# A nanobody against a DUF4298 protein

The starting design was a 115-residue nanobody set against a largely helical face of a DUF4298 domain-containing protein from Bacteroidota. All structures and outcomes here are computed predictions, untested by experiment.

Target sequence: MSKEKEILEIERIKESLEYHFDKYKEYKSDAKNASRKKDRDRASDNMVTHAKFIENELYNPLVNSTISNGGQFQFESFWRYVESDLPDYLSKIEALLDQQKSEEEEKKD

Starting nanobody: EVQLVESGGGLVQAGESLRLSCAASGSDGNYFGVGWYRQPPGKQREGVAAITLSSNLLYAESVKGRFAISKANAKNTVYLQMNSLRPEDTAVYYCKVSGDDEDYWGQGTQVTVSS

Co-folded model of the target and the binder:
């Protein structure tokens, strides 16, 4: 994969994480607060679905090593703390993007 | 609330195998991941193997190729197959299930590997 394609994919990953994180938080709130059990259960299922998308993006090789200290399976415990830890992961991905774009600009010279 | 019960520990000789089981009860079955952790004598608890929410399998480097994690959804049970056991695998083994707001831990099962 070319460096330009890698940058575009990392940008896609970041945007996907932001979207799914917003939806995850929305459904987590609904799962706790909806008045009917069927609505709470549906929200819980949707929350889990978005958590799966978040996990798949974070395991992508283009970002995984940047957000983990050696690829530890400790990532599993993160799900109960998604709201606290995901902003830090997004910041690290943004820094990775800045680094990759700077390296690509140097090559064009 | 989820209760986890580990079983299958014991005393074995180096090179032998054990299979640990972790049976879950009192849950609706929704969880974000499940894993095995161990605490060797005099050391901090460390991760061993996990099944992620998306069914990815994770292993500590020290156990890759020797241990296998699996689950039987119909039984709400997670297994750790431990092959080619070594004295350094001696530890109390715990299973853990990650929920949306808290983790649930089992009581632990002792595994002792003699040379």
């Amino acid at each position: 994969m070319s460096k330009e394609k890698e940058i575009l994919e990392i940008e896609r990953i970041k945007e996907s994480l932001e979207y799914h994180f917003d939806k995850y938080k929305e459904y987590k709130s609904d799962a706790k607060n909806a008045s009917r059990k069927k609505d709470r259960d549906r929200a819980s299922d949707n929350m889990v679905t978005h958590a799966k998308f978040i996990e798949n993006e974070l395991y992508n090789p283009l970002v995984n090593s940047t957000i983990s200290n050696g690829g530890q399976f400790q990532f599993e415990s993160f799900w109960r703390y998604v709201e606290s830890d995901l902003p830090d992961y997004l910041s690290k991905i943004e820094a990775l993007l800045d680094q990759q774009k700077s390296e690509e600009e140097e090559k064009k010279d | 609330e989820v209760q986890l019960v580990e079983s299958g520990g014991g005393l074995v000789q180096a090179g032998e195998s054990l299979r640990l089981s972790c049976a879950a009860s009192g849950s609706d079955g929704n969880y974000f991941g499940v894993g095995w952790y161990r605490q060797p004598p005099g050391k901090q608890r460390e991760g061993v193997a996990a099944i992620t929410l998306s069914s990815n399998l994770l292993y500590a480097e020290s156990v890759k190729g020797r241990f296998a994690i699996s689950k039987a959804n119909a039984k709400n049970t997670v297994y750790l197959q431990m092959n080619s056991l070594r004295p350094e695998d001696t530890a109390v083994y715990y299973c853990k299930v990650s929920g949306d707001d808290e983790d649930y831990w089992g009581q632990g099962t002792q595994v002792t590997v003699s040379s």

Numbering runs sequentially along each chain and follows no antibody scheme. In CDR1, Phe32 rested against the target's Tyr24, Ala51 and Trp79. In CDR2, Thr52 and Ser54 hydrogen-bonded to target Glu55, while Leu53, Asn56 and Leu58 packed against the surrounding surface. In CDR3, Asp101 formed salt bridges with target Lys28 and Lys32.

## CDR2 and the charges of CDR3

The first step put phenylalanine in place of Ser54 and alanine in place of both Ser98 and Asp101. Ser54 had bonded to target Glu55 through backbone and side chain, Asp101 had paired with the two lysines, and Ser98 had no regular partner. The variant showed a large loss in predicted affinity. No reliable bound pose emerged, plausibly because two polar anchors went at once.

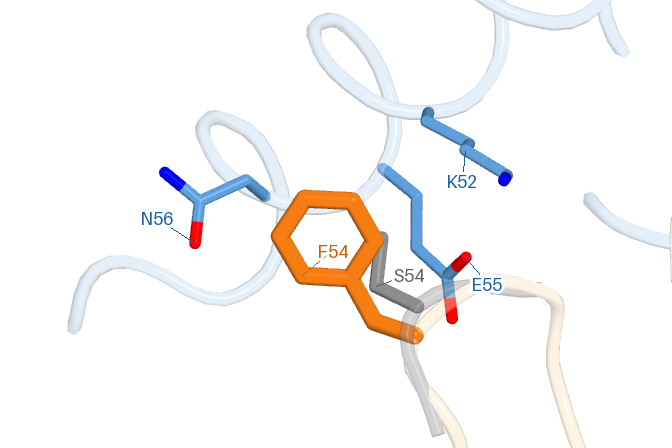
Phenylalanine (orange) in place of Ser54 (gray), with target Lys52, Glu55 and Asn56 (blue). The close-ups each come from a single predicted structure, whose polar contacts are dashed; the text follows the consensus of the predictions, so the two can differ.

Next came aspartate in place of both Asn56 and Lys96, with methionine in place of Leu58. Asn56 had leaned on target Tyr59 and Leu58 on target Phe73, while Lys96 made no lasting contact. With these mutations, binding would probably be badly compromised. The pose was uncertain, but added negative charge may have been unwelcome near target Glu55 and Glu76.

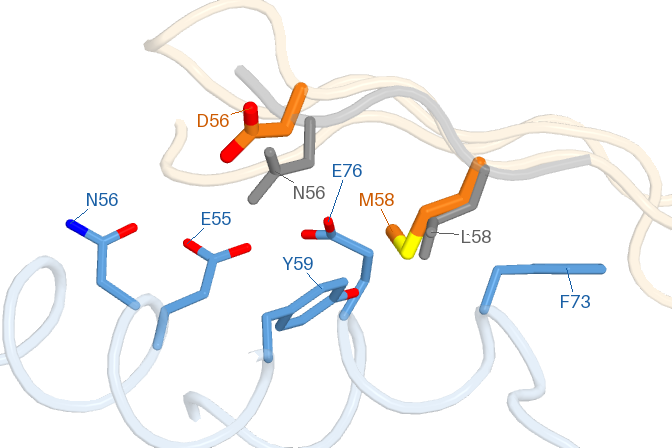
Methionine in place of Leu58 and aspartate in place of Asn56, overlaid on the earlier pose beside target Tyr59 and Phe73.

Arginine in place of Ser54, glutamate in place of Asp101 and tyrosine in place of Asp103 changed the same two anchors, plus a residue with no steady partner. This amounted to a predicted downgrade. Arginine can pair with glutamate, but no dependable pose showed it doing so with target Glu55.

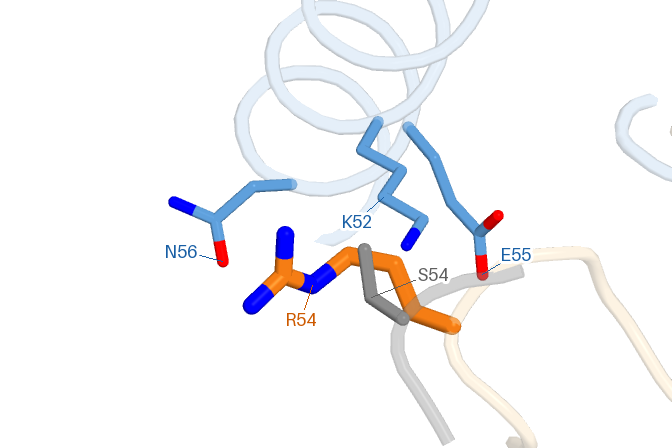
Arginine in place of Ser54, near target Lys52, Glu55 and Asn56.

Asparagine in place of Thr52, arginine in place of Ser54 and serine in place of Leu58 altered both partners of target Glu55 and the contact with target Phe73. Predicted association was strongly disfavored relative to the incumbent, the best design so far. The binder had no clear placement, perhaps from losing two well-positioned hydroxyls and a hydrophobic contact.

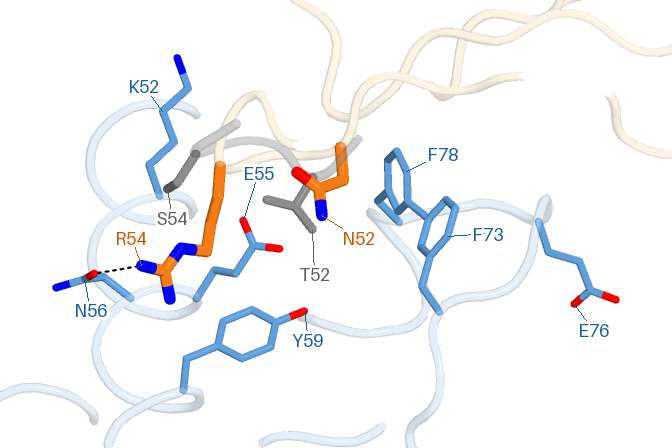
Arginine in place of Ser54 and asparagine in place of Thr52, with target Glu55, Tyr59 and Phe73.

Arginine in place of Ser54 was then combined with tyrosine in place of Asp101 and glutamate in place of the unengaged Asp103, again changing the links to target Glu55, Lys28 and Lys32. The swap was expected to leave a weaker binder. Without a trustworthy pose, disruption of those links was only a likely cause.

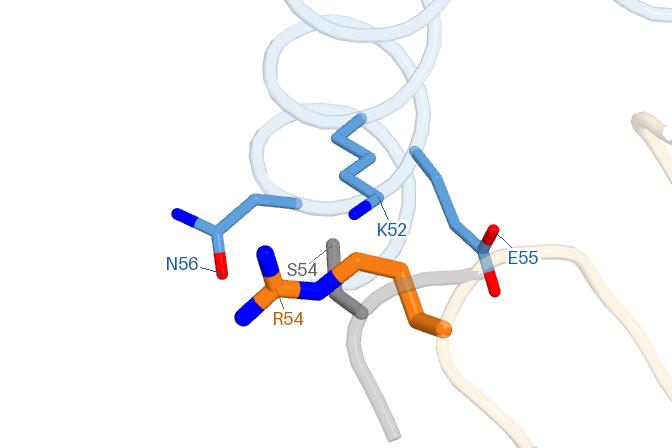
Target Lys52, Glu55 and Asn56 around arginine in place of Ser54.

The following step put methionine in place of Ala50, arginine in place of Asn56 and glutamine in place of Asp101. Ala50 had no stable contact, Asn56 lay against target Tyr59, and Asp101 held the salt bridges. The computed result was a large gain in affinity, and this variant became the incumbent.

Met50 reached target Phe73, and Arg56 kept the tyrosine contact while hydrogen-bonding to the target's Asn56. Gln101 only grazed the lysines. Elsewhere, framework Tyr37 engaged target Glu76 and Leu53 met target Trp79. The longer CDR2 side chains probably extended the interface, although no mutation was tested alone.

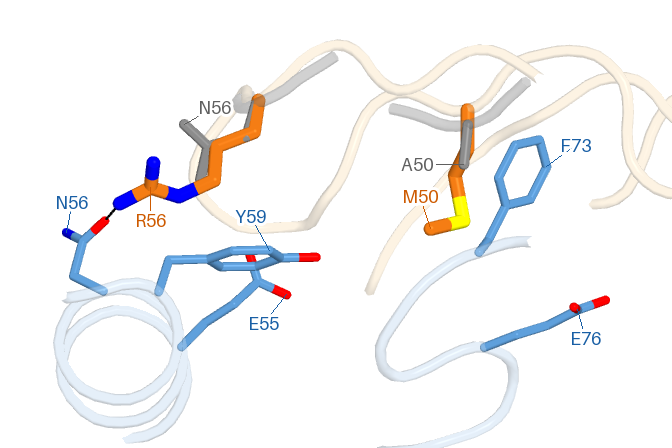
Arginine in place of Asn56 and methionine in place of Ala50, with target Asn56, Tyr59 and Phe73.

## The CDR2 tip and its neighbors

On that background came glutamate in place of Leu53 and arginine in place of Ser54. Leu53 had packed against target Ala51, Lys52 and Trp79, and Ser54 had bonded to target Glu55 and Asn56. Binding would probably suffer severely. No convincing pose remained, perhaps because two charged side chains fitted poorly where a hydrocarbon and a small hydroxyl had been.

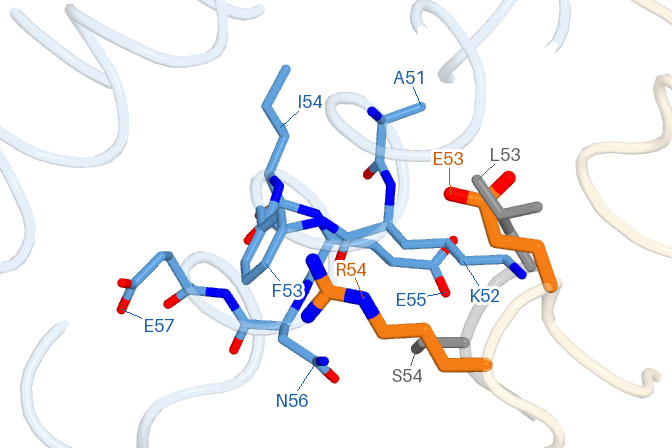
Arginine in place of Ser54 and glutamate in place of Leu53, overlaid on the earlier pose near target Lys52 and Glu55.

Tyrosine in place of Arg56 arrived with arginine in place of Tyr59. Arg56 had engaged target Asn56 and Tyr59, while the binder's Tyr59 brushed target Phe73. The pair was a modelled downgrade to binding. Tyr56 kept both contacts and Arg59 skimmed target Gln74, so the contacts did not explain the decline.

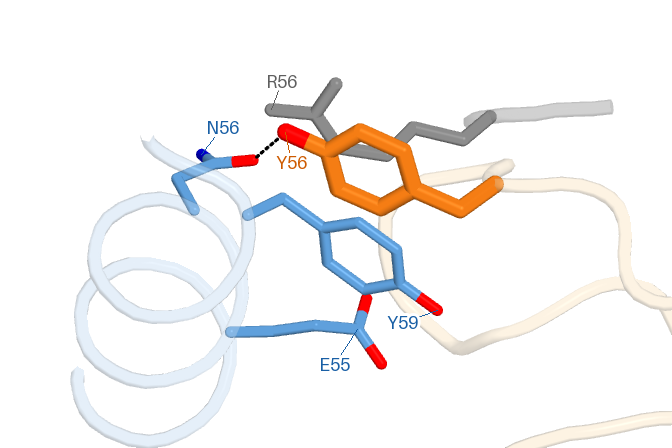
Tyrosine in place of Arg56, with target Glu55, Asn56 and Tyr59.

Phenylalanine in place of Leu53, with arginine in place of both Ser54 and Tyr59, changed two residues gripping the helix around target Glu55 and one at the margin. Computed association was heavily disfavored against the incumbent. The pose was unresolved, and extra bulk at the loop tip may have prevented a close approach.

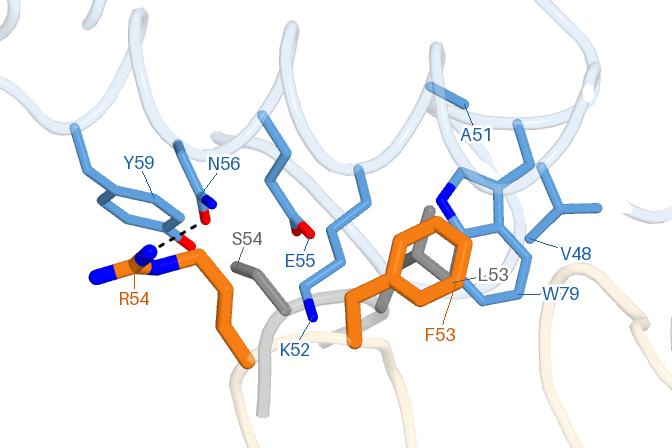
Phenylalanine in place of Leu53 and arginine in place of Ser54, with target Ala51, Lys52, Glu55 and Trp79.

Isoleucine then went in place of both Tyr31, which had no consistent contact, and Leu53, which sat on target Ala51, Lys52 and Trp79. This left a predicted stronger binder, and both mutations were carried forward.

Ile53 lay against target Val48, Lys52 and Glu55, and Thr52 gained packing against that glutamate. Ile31 still had no partner. The branched side chain at 53 may have suited the helix, but an indirect effect from position 31 was also possible. In this model, Met50 and Leu58 rested on target Phe75.

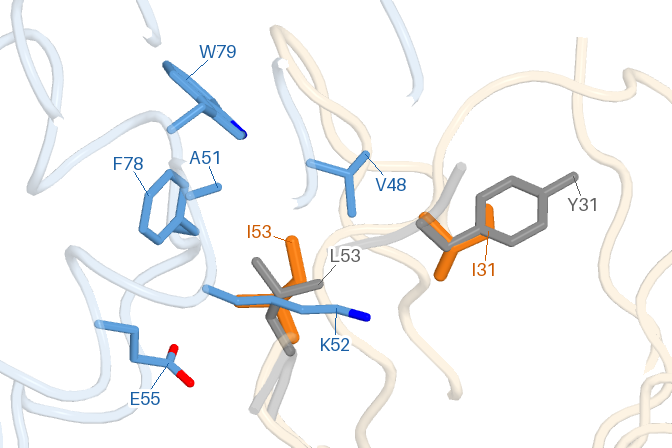
Isoleucine in place of Leu53 and Tyr31, with target Val48, Lys52 and Glu55.

## CDR1 and the target's aromatic surface

Tyrosine in place of Phe32 was paired with lysine in place of Met50. Phe32 had nestled among target Tyr24, Met47, Ala51 and Phe78, and Met50 against target Phe75. The variant registered a loss in predicted affinity. Lys50 added hydrogen bonds to the backbone of target Gln74 and Glu76, but Tyr32 retained only target Ala51 and Phe78. The new bonds may not have repaid the lost packing and the cost of burying polar groups.

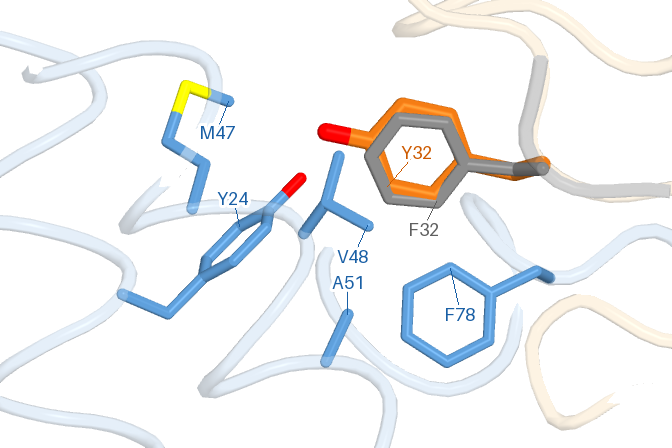
Tyrosine in place of Phe32, with target Tyr24, Met47, Ala51 and Phe78.

Arginine in place of Tyr59 and glutamine in place of Gly99 changed residues that lightly touched target Phe75 and Trp79, respectively. Binding would probably be compromised. Arg59 stayed peripheral and Gln99 found no regular partner. A few contacts appeared elsewhere, leaving the loss unexplained, though CDR3 may have needed glycine's flexibility.

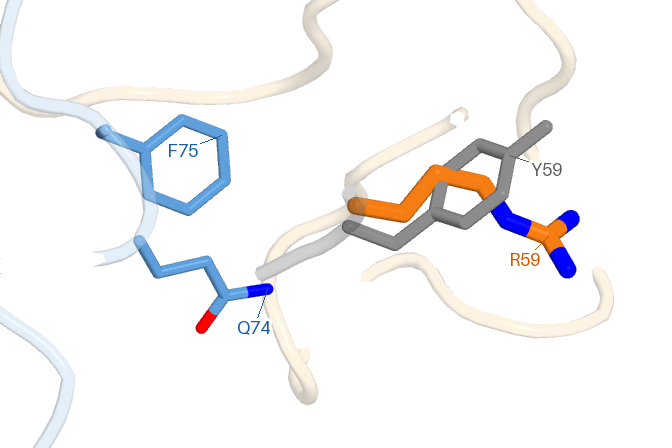
Arginine in place of Tyr59, beside target Gln74 and Phe75.

Methionine in place of Asn30 accompanied asparagine in place of Ile53. Asn30 had hydrogen-bonded to target Ser44 and touched target Met47 and Val48, while Ile53 covered target Val48, Lys52 and Glu55. This was a steep predicted downgrade, with no settled pose. Each mutation plausibly removed the chemistry its site favored: hydrogen bonding at 30 and hydrophobic packing at 53.

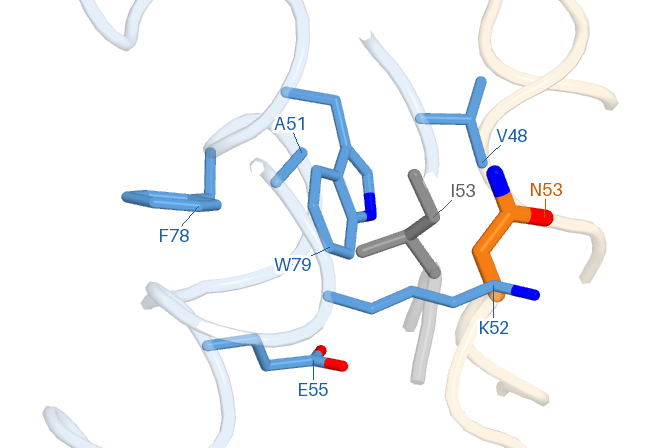
Asparagine in place of Ile53, with target Val48, Lys52 and Glu55.

## CDR3 and the CDR2 packing residues

Another step put glutamate in place of both Phe32 and Asp103, and arginine in place of Asp100. Phe32 had occupied its hydrophobic patch, Asp100's backbone bonded to target Lys28, and Asp103 bonded to target Ser77 and Trp79. Modelled association was disfavored relative to the incumbent.

Glu32 formed a salt bridge with target Lys52 and Arg100 another with target Asp45, while Glu103 kept only the serine bond. Exposed salt bridges often contribute little, and these apparently could not replace the lost interactions.

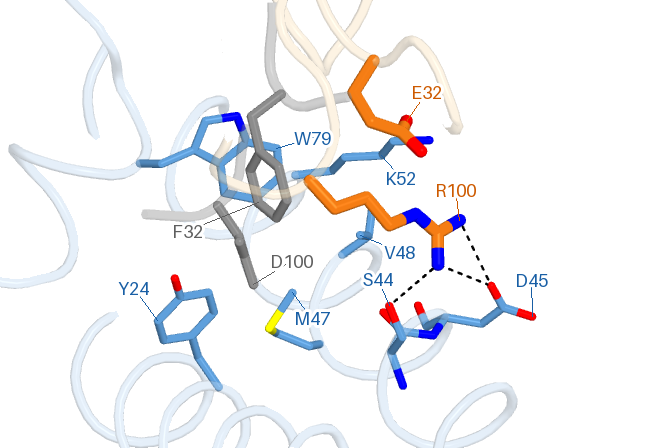
Arginine in place of Asp100 and glutamate in place of Phe32, with target Ser44, Asp45, Lys52 and Trp79.

Leucine in place of Ile53 and aspartate in place of Gln101 restored two starting residues. Ile53 had packed along the target helix, and Gln101 had grazed target Lys28 and Trp79. The swap left a binder predicted to be about equally good, and the incumbent stayed. Leu53 contacted target Ala51, Lys52 and Glu55, but Asp101 did not recover its salt bridges. Both positions seemed to tolerate either residue, unless opposing effects cancelled.

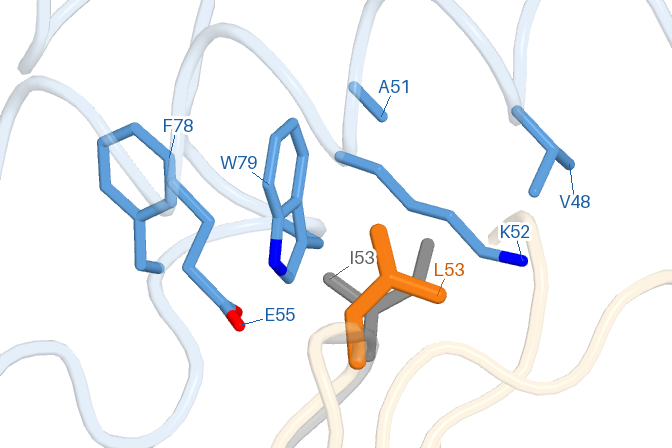
Leucine in place of Ile53, with target Val48, Ala51, Lys52 and Glu55.

Isoleucine in place of Leu58 and tryptophan in place of Glu102 altered packing with target Phe75 and a faint contact with target Trp79. The calculation gave a large loss in affinity. With no credible pose, altered branching, added bulk and lost charge all remained possible causes.

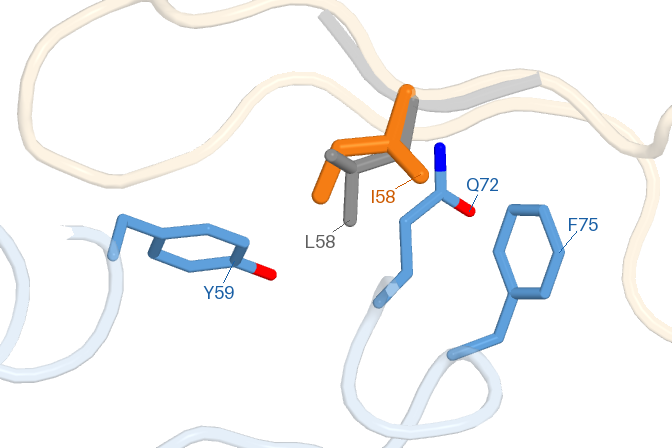
Isoleucine in place of Leu58, overlaid on the earlier pose near target Tyr59, Gln72 and Phe75.

Valine in place of Ile53 and arginine in place of Glu102 changed the residues beside target Val48 and Trp79, respectively. Binding would probably be greatly impaired. The binder could not be placed reliably. Valine may have been too short, or the charge reversal may have disturbed CDR3.

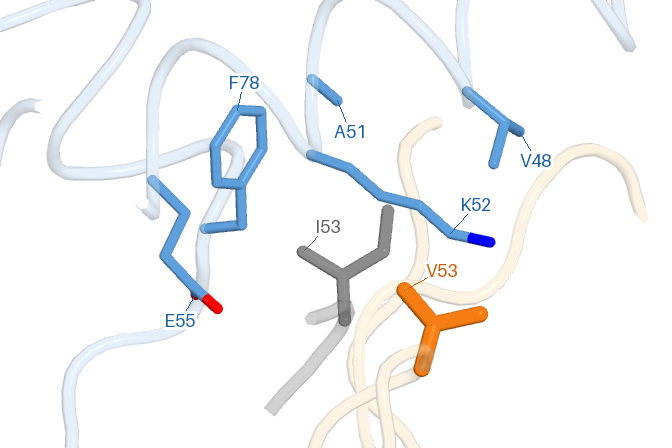
Valine in place of Ile53, overlaid on the earlier pose near target Val48, Lys52 and Glu55.

Tyrosine in place of both Ser54 and Leu58, with lysine in place of Glu102, changed neighbors of target Glu55, Phe75 and Trp79. The trio was a major downgrade to predicted binding. No firm pose emerged, with crowding in CDR2 and loss of the CDR3 acid both plausible reasons.

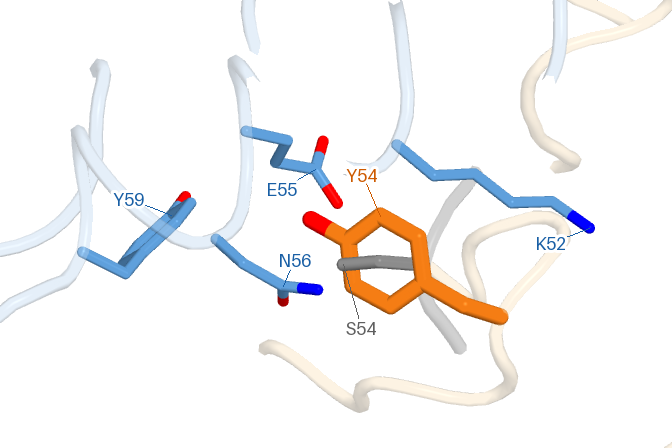
Tyrosine in place of Ser54, with target Lys52, Glu55, Asn56 and Tyr59.

## The whole interface

The best design overall: EVQLVESGGGLVQAGESLRLSCAASGSDGNIFGVGWYRQPPGKQREGVAMITISSRLLYAESVKGRFAISKANAKNTVYLQMNSLRPEDTAVYYCKVSGDQEDYWGQGTQVTVSS

It carried isoleucine in place of Tyr31 and Leu53, methionine in place of Ala50, arginine in place of Asn56 and glutamine in place of Asp101. Its predicted binding was far better than that of the start, with moderate confidence in the interface.

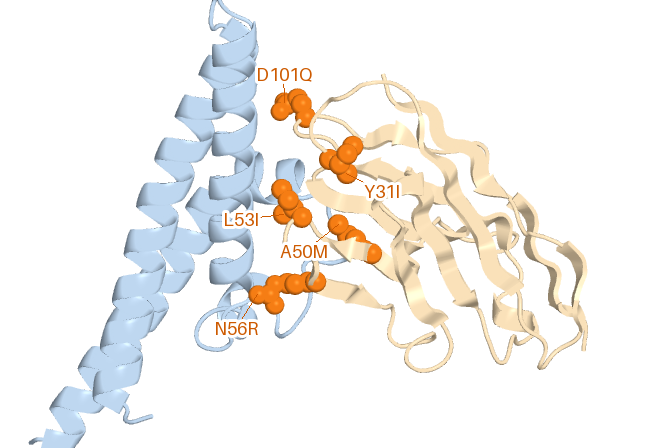
The final complex, with the target in pale blue, the binder in pale orange and the mutated side chains as orange spheres.

The predictions favored a compact CDR2 tip, with the small hydroxyl residues Thr52 and Ser54 holding target Glu55, and isoleucine or leucine between them. Around it, they favored hydrophobic Met50 and Leu58 with framework Tyr37 against target Phe75, and the long Arg56 reaching target Asn56 and Tyr59. The preferred CDR1 kept polar Asn30 at target Ser44 and aromatic Phe32 in its hydrophobic patch. CDR3 supplied hydrogen bonds, from Lys96, Ser98 and Asp103 to target Ser77 and from Asp100's backbone to target Lys28. Salt bridges from position 101 appeared dispensable.

The predictions disfavored every variant with a bulky residue at 54, a polar one at 32 or 53, or a replacement for Leu58, binder Tyr59 or Glu102. Those mutations always came with others, so individual blame remained uncertain. Overall, the models favored extending the packing while keeping the hydrogen bonds to target Glu55 intact.